# Side-chain requirements of a minibinder against a DUF3850 domain

The site considered here, on a DUF3850 domain-containing protein from Eubacteriales, poses a problem of mixed chemistry. Hydrophobic residues in an N-terminal loop adjoin strands bearing aromatic and acidic side chains, with charged loops nearby. A binder must cover the nonpolar surface while compensating any polar groups that it takes out of water.

Target sequence: MQFLYDKQVVVKRYSSTLGEFNRPNKTLVEVGTYECHTAESSTTTAQLQPQKKNTTDLTLYTDPEAPIKRGDILYIYELDEYDKPIMSTEFKAIADKPYKKRTQLIVSLLSEEEV

Starting minibinder, 94 residues: SELREATLELIEAAKNGDDKKIREILKNWTGKRGKSLLANFFQIIEDNALDEDPESPREKYIMKLKEEIIDLYLKNPDYEKTAEKIRELINFLQ

Here is the predicted structure of the unmutated complex.
């Protein structure tokens, strides 16, 4: 029995293997597209979670075999009635602390720029 | 958020046997909003209720109710039966 997923995530990752004059050149490479669900991990208990820059307490749930790594750039879309991504609903996040369970991969979502 | 609040209200109404409130929530969250409501509802239940043995009669029963609720809410809408099944599931889990 699969989980009920209502969103889609496109996973992208910076590659530093190519660069002009041996300089690291960050190119964003698409890793894959996966069904997902996002939820608030806890109702706002600010005293238990120090304020992160641009953070909401969002968690992404997806296939346990999804190859999401810390630092991956996630583009999350709501789906229409035909399970097609609605591009205007794009939500960009940075993957944090992916944790694999038997049934799902659980990923904390950051909205902060890493620079 | 509105989704999280509605999900928690749905669970509380089911714990209280308040089928009228369950139906009101379900009707307010139709279409793709309803898919999101059920996704969040089942995420909470599966995080807290599955025993990690997919062959157990308990886990099989939970999954059977899940399939029935999805069908009754998203495919062949019947809000009265959906509310009854949601209440049945929550009461079983308590």
């Amino acid at each position: 029995m699969q989980f009920l997923y209502d969103k889609q995530v496109v996973v992208k990752r910076y590659s530093s293997t190519l660069g002009e004059f041996n300089r690291p050149n960050k190119t964003l490479v698409e890793v894959g597209t996966y069904e997902c669900h996002t939820a608030e991990s806890s109702t706002t208990t600010a005293q238990l979670q120090p304020q992160k820059k641009n953070t909401t307490d969002l968690t992404l749930y997806t296939d346990p075999e999804a190859p999401i790594k810390r630092g991956d750039i996630l583009y999350i879309y709501e789906l229409d009635e035909y399970d097609k991504p609605i591009m205007s609903t794009e939500f960009k996040a940075i993957a944090d602390k992916p944790y694999k369970k038997r049934t799902q991969l659980i990923v904390s979502l950051l909205s902060e720029e890493e620079v | 958020s509105e989704l999280r609040e509605a999900t928690l209200e749905l669970i509380e109404a089911a714990k209280n046997g308040d089928d009228k409130k369950i139906r009101e929530i379900l009707k307010n969250w139709t279409g793709k909003r309803g898919k999101s409501l059920l996704a969040n509802f089942f995420q909470i239940i599966e995080d807290n209720a599955l025993d990690e043995d997919p062959e157990s009669p308990r886990e099989k029963y939970i999954m059977k109710l899940k399939e029935e609720i999805i069908d009754l809410y998203l495919k062949n809408p019947d809000y009265e039966k959906t509310a009854e099944k949601i209440r049945e599931l929550i009461n079983f889990l308590q």

In the starting design, binder helix 3 lies against target L4, D6, H37 and Y61, while helix 4 meets the target's N-terminus. All structures and outcomes here come from prediction, and none rests on measurement. Each step is made from, and compared with, the best variant so far, called the working design. Mutations always refer to the binder.

## 1. R4L + S36R + M63I

The calculation disfavors R4L + S36R + M63I. In the working design, R4 touches target E40 and hydrogen-bonds to target T43, S36 hydrogen-bonds to target D6, and M63 rests against target M1. The variant cannot be placed reliably, and no single mutation can be blamed.

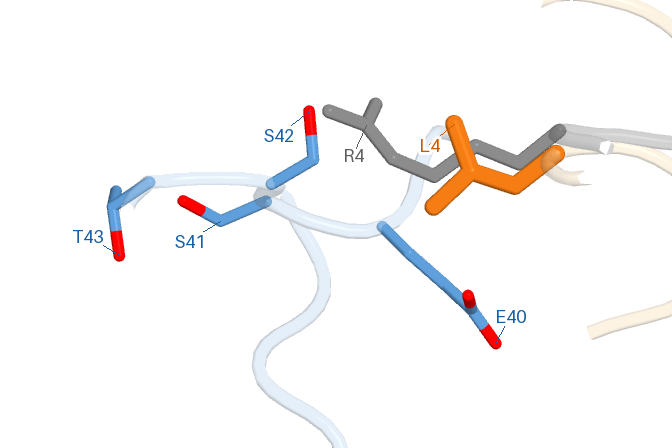
R4L, with the old side chain in gray, the new one in orange and target E40, S41, S42 and T43 in blue. Each close-up shows one of several predicted models, with close polar atoms joined by dashes; the text goes by what most predictions agree on, which may be fewer bonds.

## 2. Q43Y

Q43Y, in helix 3, is disfavored. The glutamine lies against target H37 and Y61 and hydrogen-bonds to target Q104. No dependable arrangement emerges for the variant, but a rigid ring may be too bulky for a space that suits a slender amide.

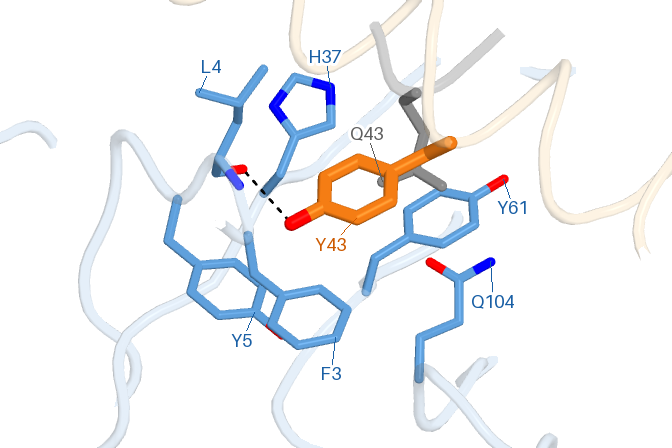
Q43Y near target H37, Y61 and Q104.

## 3. R4K + S36H + Q43M

R4K + S36H + Q43M is also disfavored by the calculation. The original side chains hydrogen-bond to target T43, D6 and Q104, respectively. The replacements alter the reach of these polar groups or remove them, a plausible cost, although the modelled complex is too uncertain to confirm it.

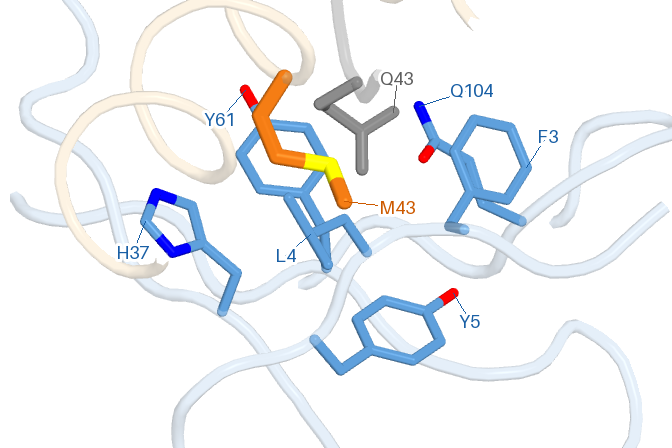
Q43M near target H37, Y61 and Q104.

## 4. L38D + D53P + I70T

The calculation strongly disfavors L38D + D53P + I70T. Binder I70, in helix 4, ordinarily leans on target L4, which binder L38 grazes from helix 3, while the loop residue D53 has no lasting partner. Added polarity beside the target leucine or a stiffened loop could be responsible, but the variant has no trustworthy placement to examine.

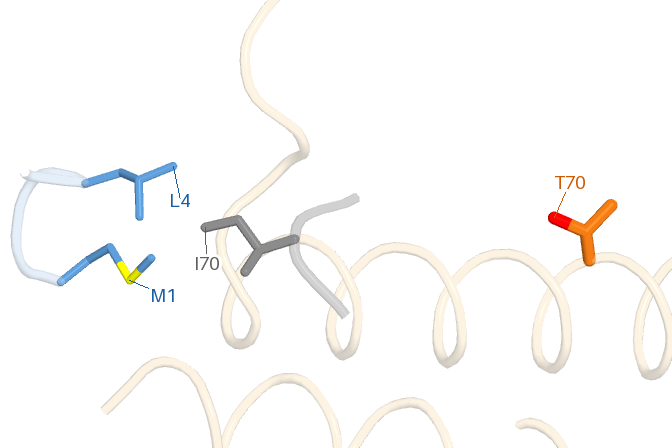
I70T near target M1 and L4, with the variant laid onto the earlier design's pose.

## 5. D53N

D53N makes no appreciable difference and is not carried forward. Neither side chain engages the target steadily, which suggests that the charge in this loop is dispensable. The hydrogen bond from binder K66 to the backbone of target Q2 disappears without evident cost.

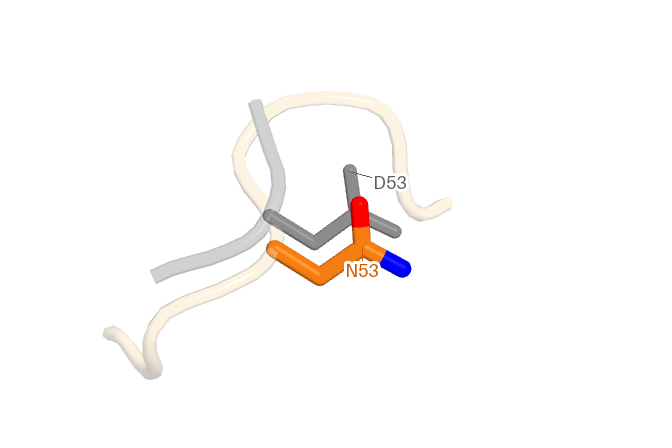
D53N, with the old binder laid onto the new pose and no target residue close enough to draw.

## 6. S1N + A39H + I70W

S1N + A39H + I70W is strongly disfavored. Before mutation, S1 hydrogen-bonds to target E40, A39 nestles among target L4, D6 and H37, and I70 meets target L4. Every replacement is larger, so crowding is a reasonable inference, though the prediction settles on no clear binding mode and the effects cannot be separated.

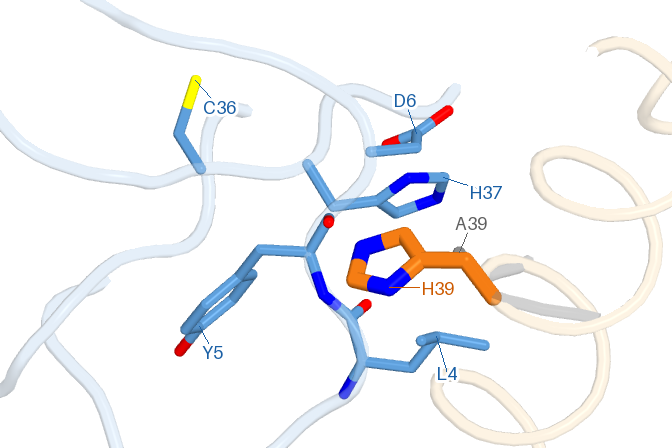
A39H near target L4, D6 and H37, with the variant laid onto the earlier design's pose.

## 7. S36E

The calculation disfavors S36E. It replaces the helix 3 hydroxyl that bonds to target D6, and the binder's position becomes uncertain. A carboxylate may repel that aspartate, but arginine and histidine here also belong to disfavored combinations, so the broader preference is probably for a small hydrogen-bond donor.

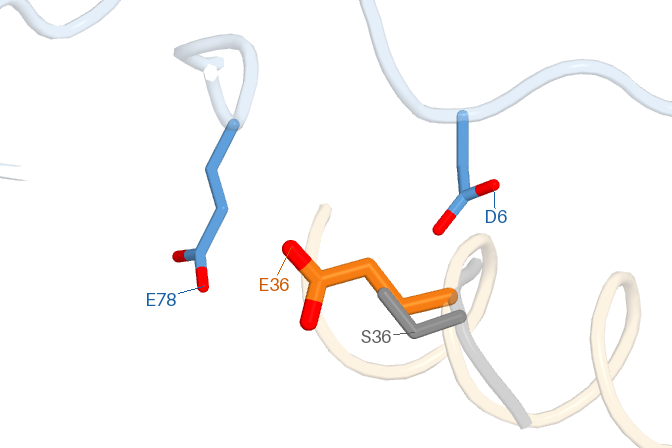
S36E near target D6 and E78.

## 8. E46Y

E46Y is favored by the calculation and enters the working design. Both residues at this helix 3 position lie against target F3, but an aromatic ring is presumably a better partner for phenylalanine than a charged side chain. Elsewhere, binder E52 gains a salt bridge to target K101.

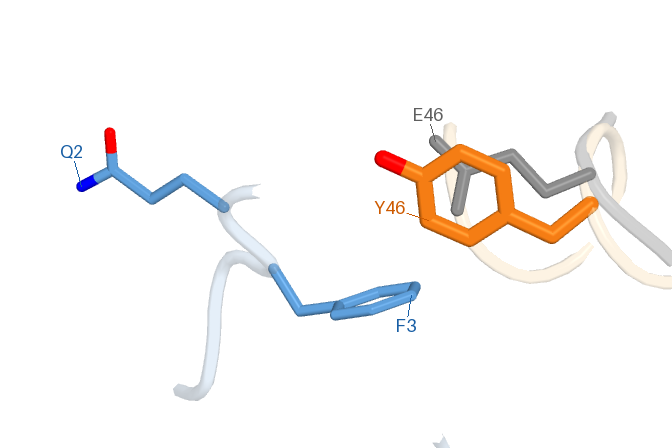
E46Y near target Q2 and F3, with the old binder laid onto the new pose.

## 9. R4I + L38Y + E59D

R4I + L38Y + E59D is heavily disfavored. In the working design, R4 contacts target E40, L38 sits against target L4, and E59 of helix 4 forms a salt bridge with target R102. Lost positive charge, added bulk and a shorter acid could each contribute, and there is no credible model of the complex to distinguish them.

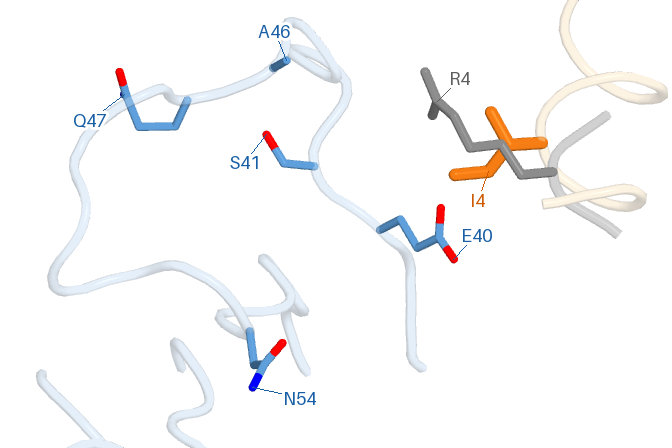
R4I near target E40, S41 and Q47.

## 10. Q43M

Taken alone, Q43M is disfavored. Methionine retains contact with target H37 and Y61 and reaches target M1 and Y5, but forfeits the hydrogen bond to target Q104. The binder shifts, gaining hydrogen bonds to the target backbone while its K35 parts from target D6 and D83 and its L38 from target L4. Together with step 2, this suggests that the glutamine amide helps to position helix 3.

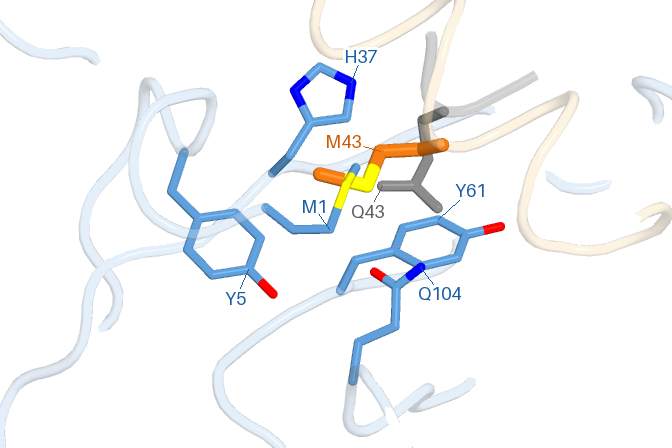
Q43M among target M1, Y5, H37, Y61 and Q104.

## 11. M63S

The calculation is indifferent to M63S, so methionine stays. The short serine in helix 4 only brushes target M1, and the salt bridge from binder E52 to target K101 is lost. Binder Y46 and L50 now contact target M1, perhaps compensating for the missing side chain.

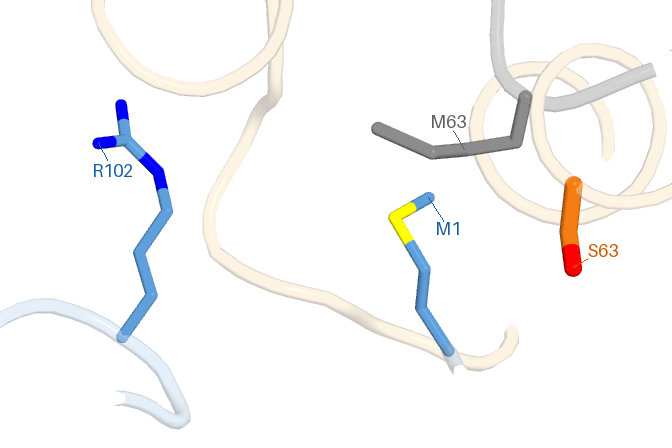
M63S near target M1 and R102.

## 12. L50K

L50K is neither favored nor disfavored, and is not retained. This loop position exchanges packing against target R102 for a backbone hydrogen bond to it. Binder Y46 gains contacts with target K101 and R102, but binder E52 and E59 lose their salt bridges to those residues, so the changes may cancel.

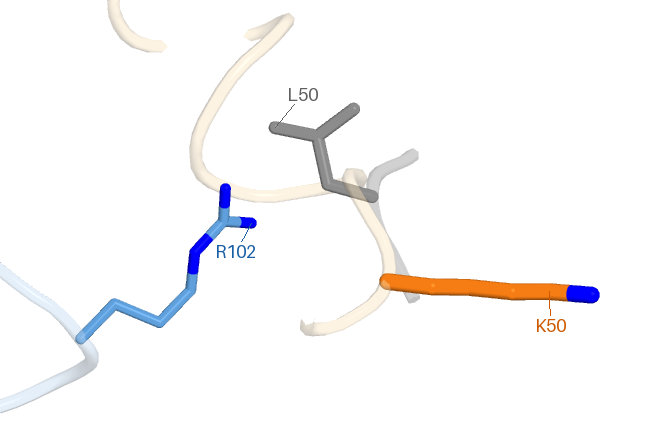
L50K beside target R102.

## 13. N40L

N40L, in helix 3, is disfavored by the calculation. Asparagine both touches and hydrogen-bonds to target H37, whereas leucine lies against target T43 instead. Binder D47 also loses contact with target Y61. The new packing apparently cannot replace a polar partner for the histidine.

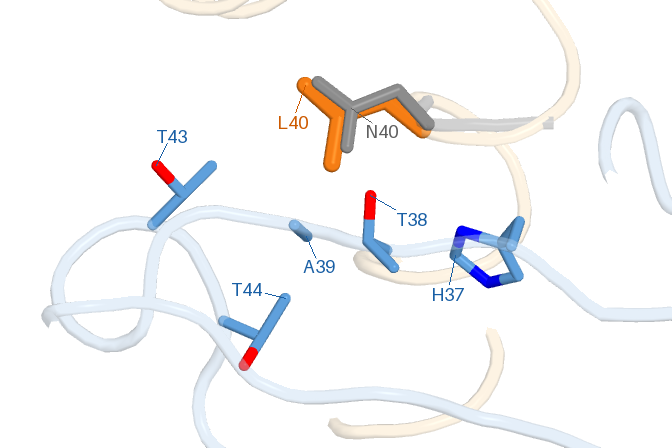
N40L near target H37 and T43.

## 14. E67D

The calculation favors E67D, which joins E46Y in the working design. Neither acid at this helix 4 position holds a steady target contact in this background. Binder E52 trades its salt bridge to target K101 for a backbone hydrogen bond to target R102, but the contacts do not clearly explain the gain.

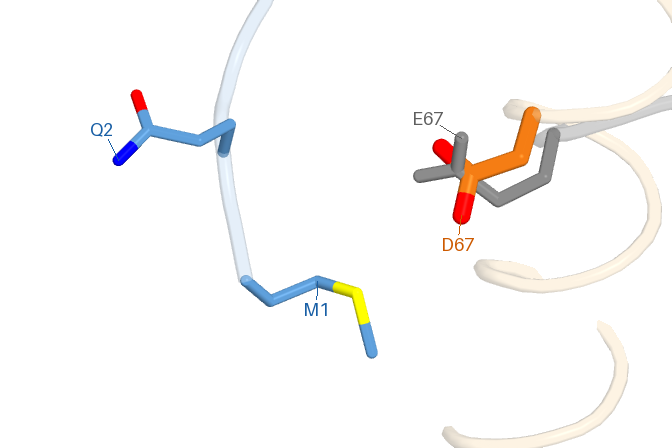
E67D near target M1 and Q2.

## 15. K32P + Y46E + I70V

K32P + Y46E + I70V is strongly disfavored. In helix 3, proline preserves packing against target D80 and E81 but loses the lysine's hydrogen bond to the D80 backbone and its salt bridge to target D83. Binder E46 still touches target F3 and adds a salt bridge to target R102, from which binder E52 and P54 disengage. Binder V70 and L74 lack steady contact with target L4. Given step 8, removing the tyrosine probably accounts for part of the loss.

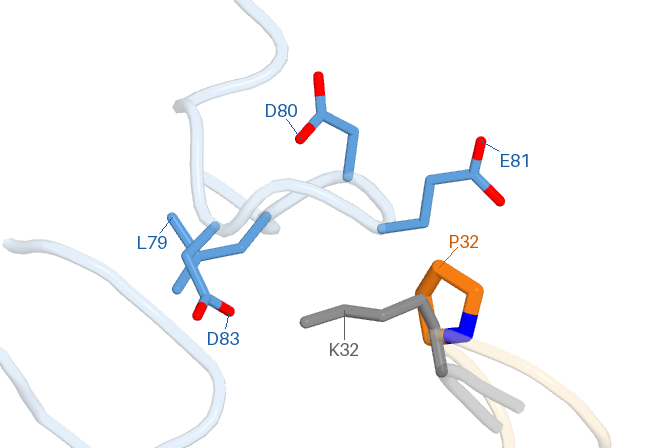
K32P near target D80, E81 and D83.

## 16. K32P + L50F + I70V

K32P + L50F + I70V is favored, and all three mutations are carried forward. Binder F50 packs against target F3, which leucine scarcely reaches. P32 again rests on target D80 and E81, and V70 only skims target L4.

Since step 15 shares K32P and I70V, the contrast points to positions 46 and 50, and plausibly to aromatic rings around target F3. No variant isolates L50F, however, so the gain belongs to the combination.

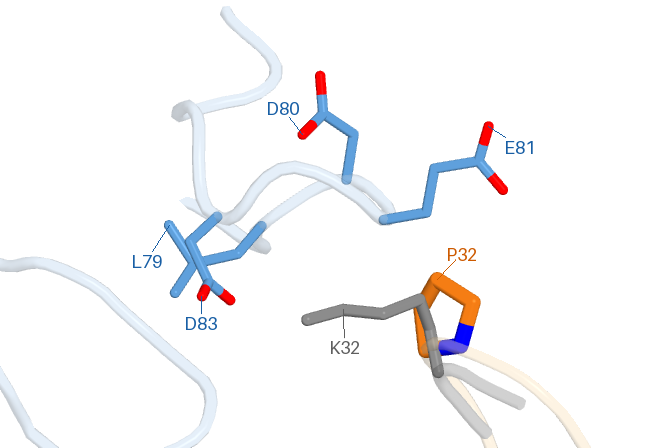
K32P beside target L79, D80, E81 and D83.

## 17. Y46R

The calculation disfavors Y46R. Arginine maintains contact with target F3 and adds packing and a hydrogen bond to target Q104. Binder F42 and E52 also gain contacts, while binder E59 leaves target M1. Additional interactions seem not to make up for the missing ring.

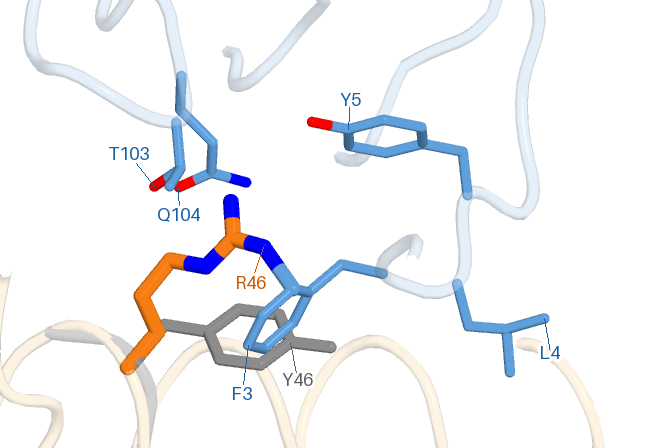
Y46R near target F3 and Q104.

## 18. N40D + V70T + P77G

N40D + V70T + P77G leaves the prediction essentially unchanged and is not adopted. Aspartate preserves the hydrogen bond and packing with target H37 that leucine loses in step 13, consistent with a need for a short polar group. Threonine, like valine, only grazes target L4, and loop position 77 has no steady partner either way. Binder R4 loses its contact with target E40.

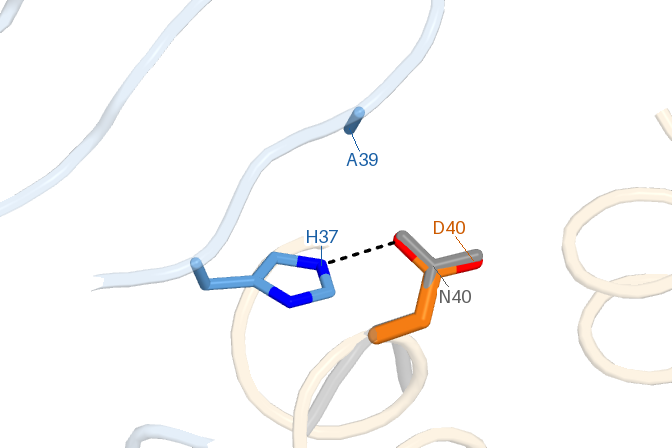
N40D near target H37 and A39.

## 19. Y46Q

Y46Q is disfavored by the calculation. Glutamine still meets target F3, while binder E59 loses contact with target M1. Acidic, basic and neutral polar residues all fare worse than tyrosine here, which implicates the aromatic surface more than charge.

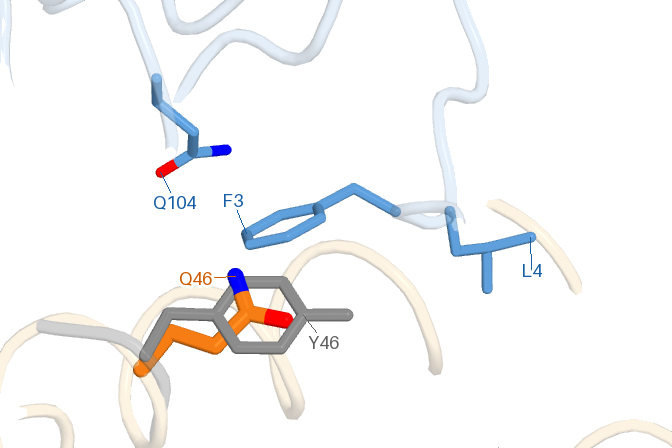
Y46Q near target F3, L4 and Q104.

## The resulting design and the preferences of the site

The best design is that of step 16, carrying K32P + E46Y + L50F + E67D + I70V. The calculation strongly favors it over the start and predicts its interface with confidence.

Final sequence: SELREATLELIEAAKNGDDKKIREILKNWTGPRGKSLLANFFQIIYDNAFDEDPESPREKYIMKLKDEIVDLYLKNPDYEKTAEKIRELINFLQ

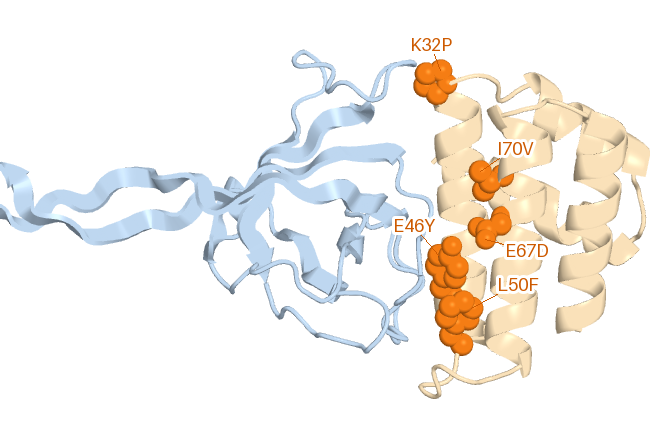
The final complex, with the target in pale blue, the binder in pale orange and side chains that differ from the start as orange spheres.

The predictions favor an interface carried by binder helix 3, with closely fitted polar groups: serine at 36 for target D6, asparagine or possibly aspartate at 40 for target H37, and glutamine at 43 for target H37, Y61 and Q104. Against target F3 they favor tyrosine at 46 and, on evidence from a combination, phenylalanine at 50. A small residue at binder position 39 and leucine at 38 also appear suitable, although neither is varied alone. Helix 4 covers the target's N-terminus and accepts smaller side chains at 63 and 70.

The predictions argue against long side chains at binder position 36, hydrophobic replacements for the amides at 40 and 43, and flexible polar residues in place of the ring at 46. At 40, 43 and 46, the modelled complexes show new contacts even in disfavored variants, so matching each position's chemistry to its target partner appears to matter more than adding interactions.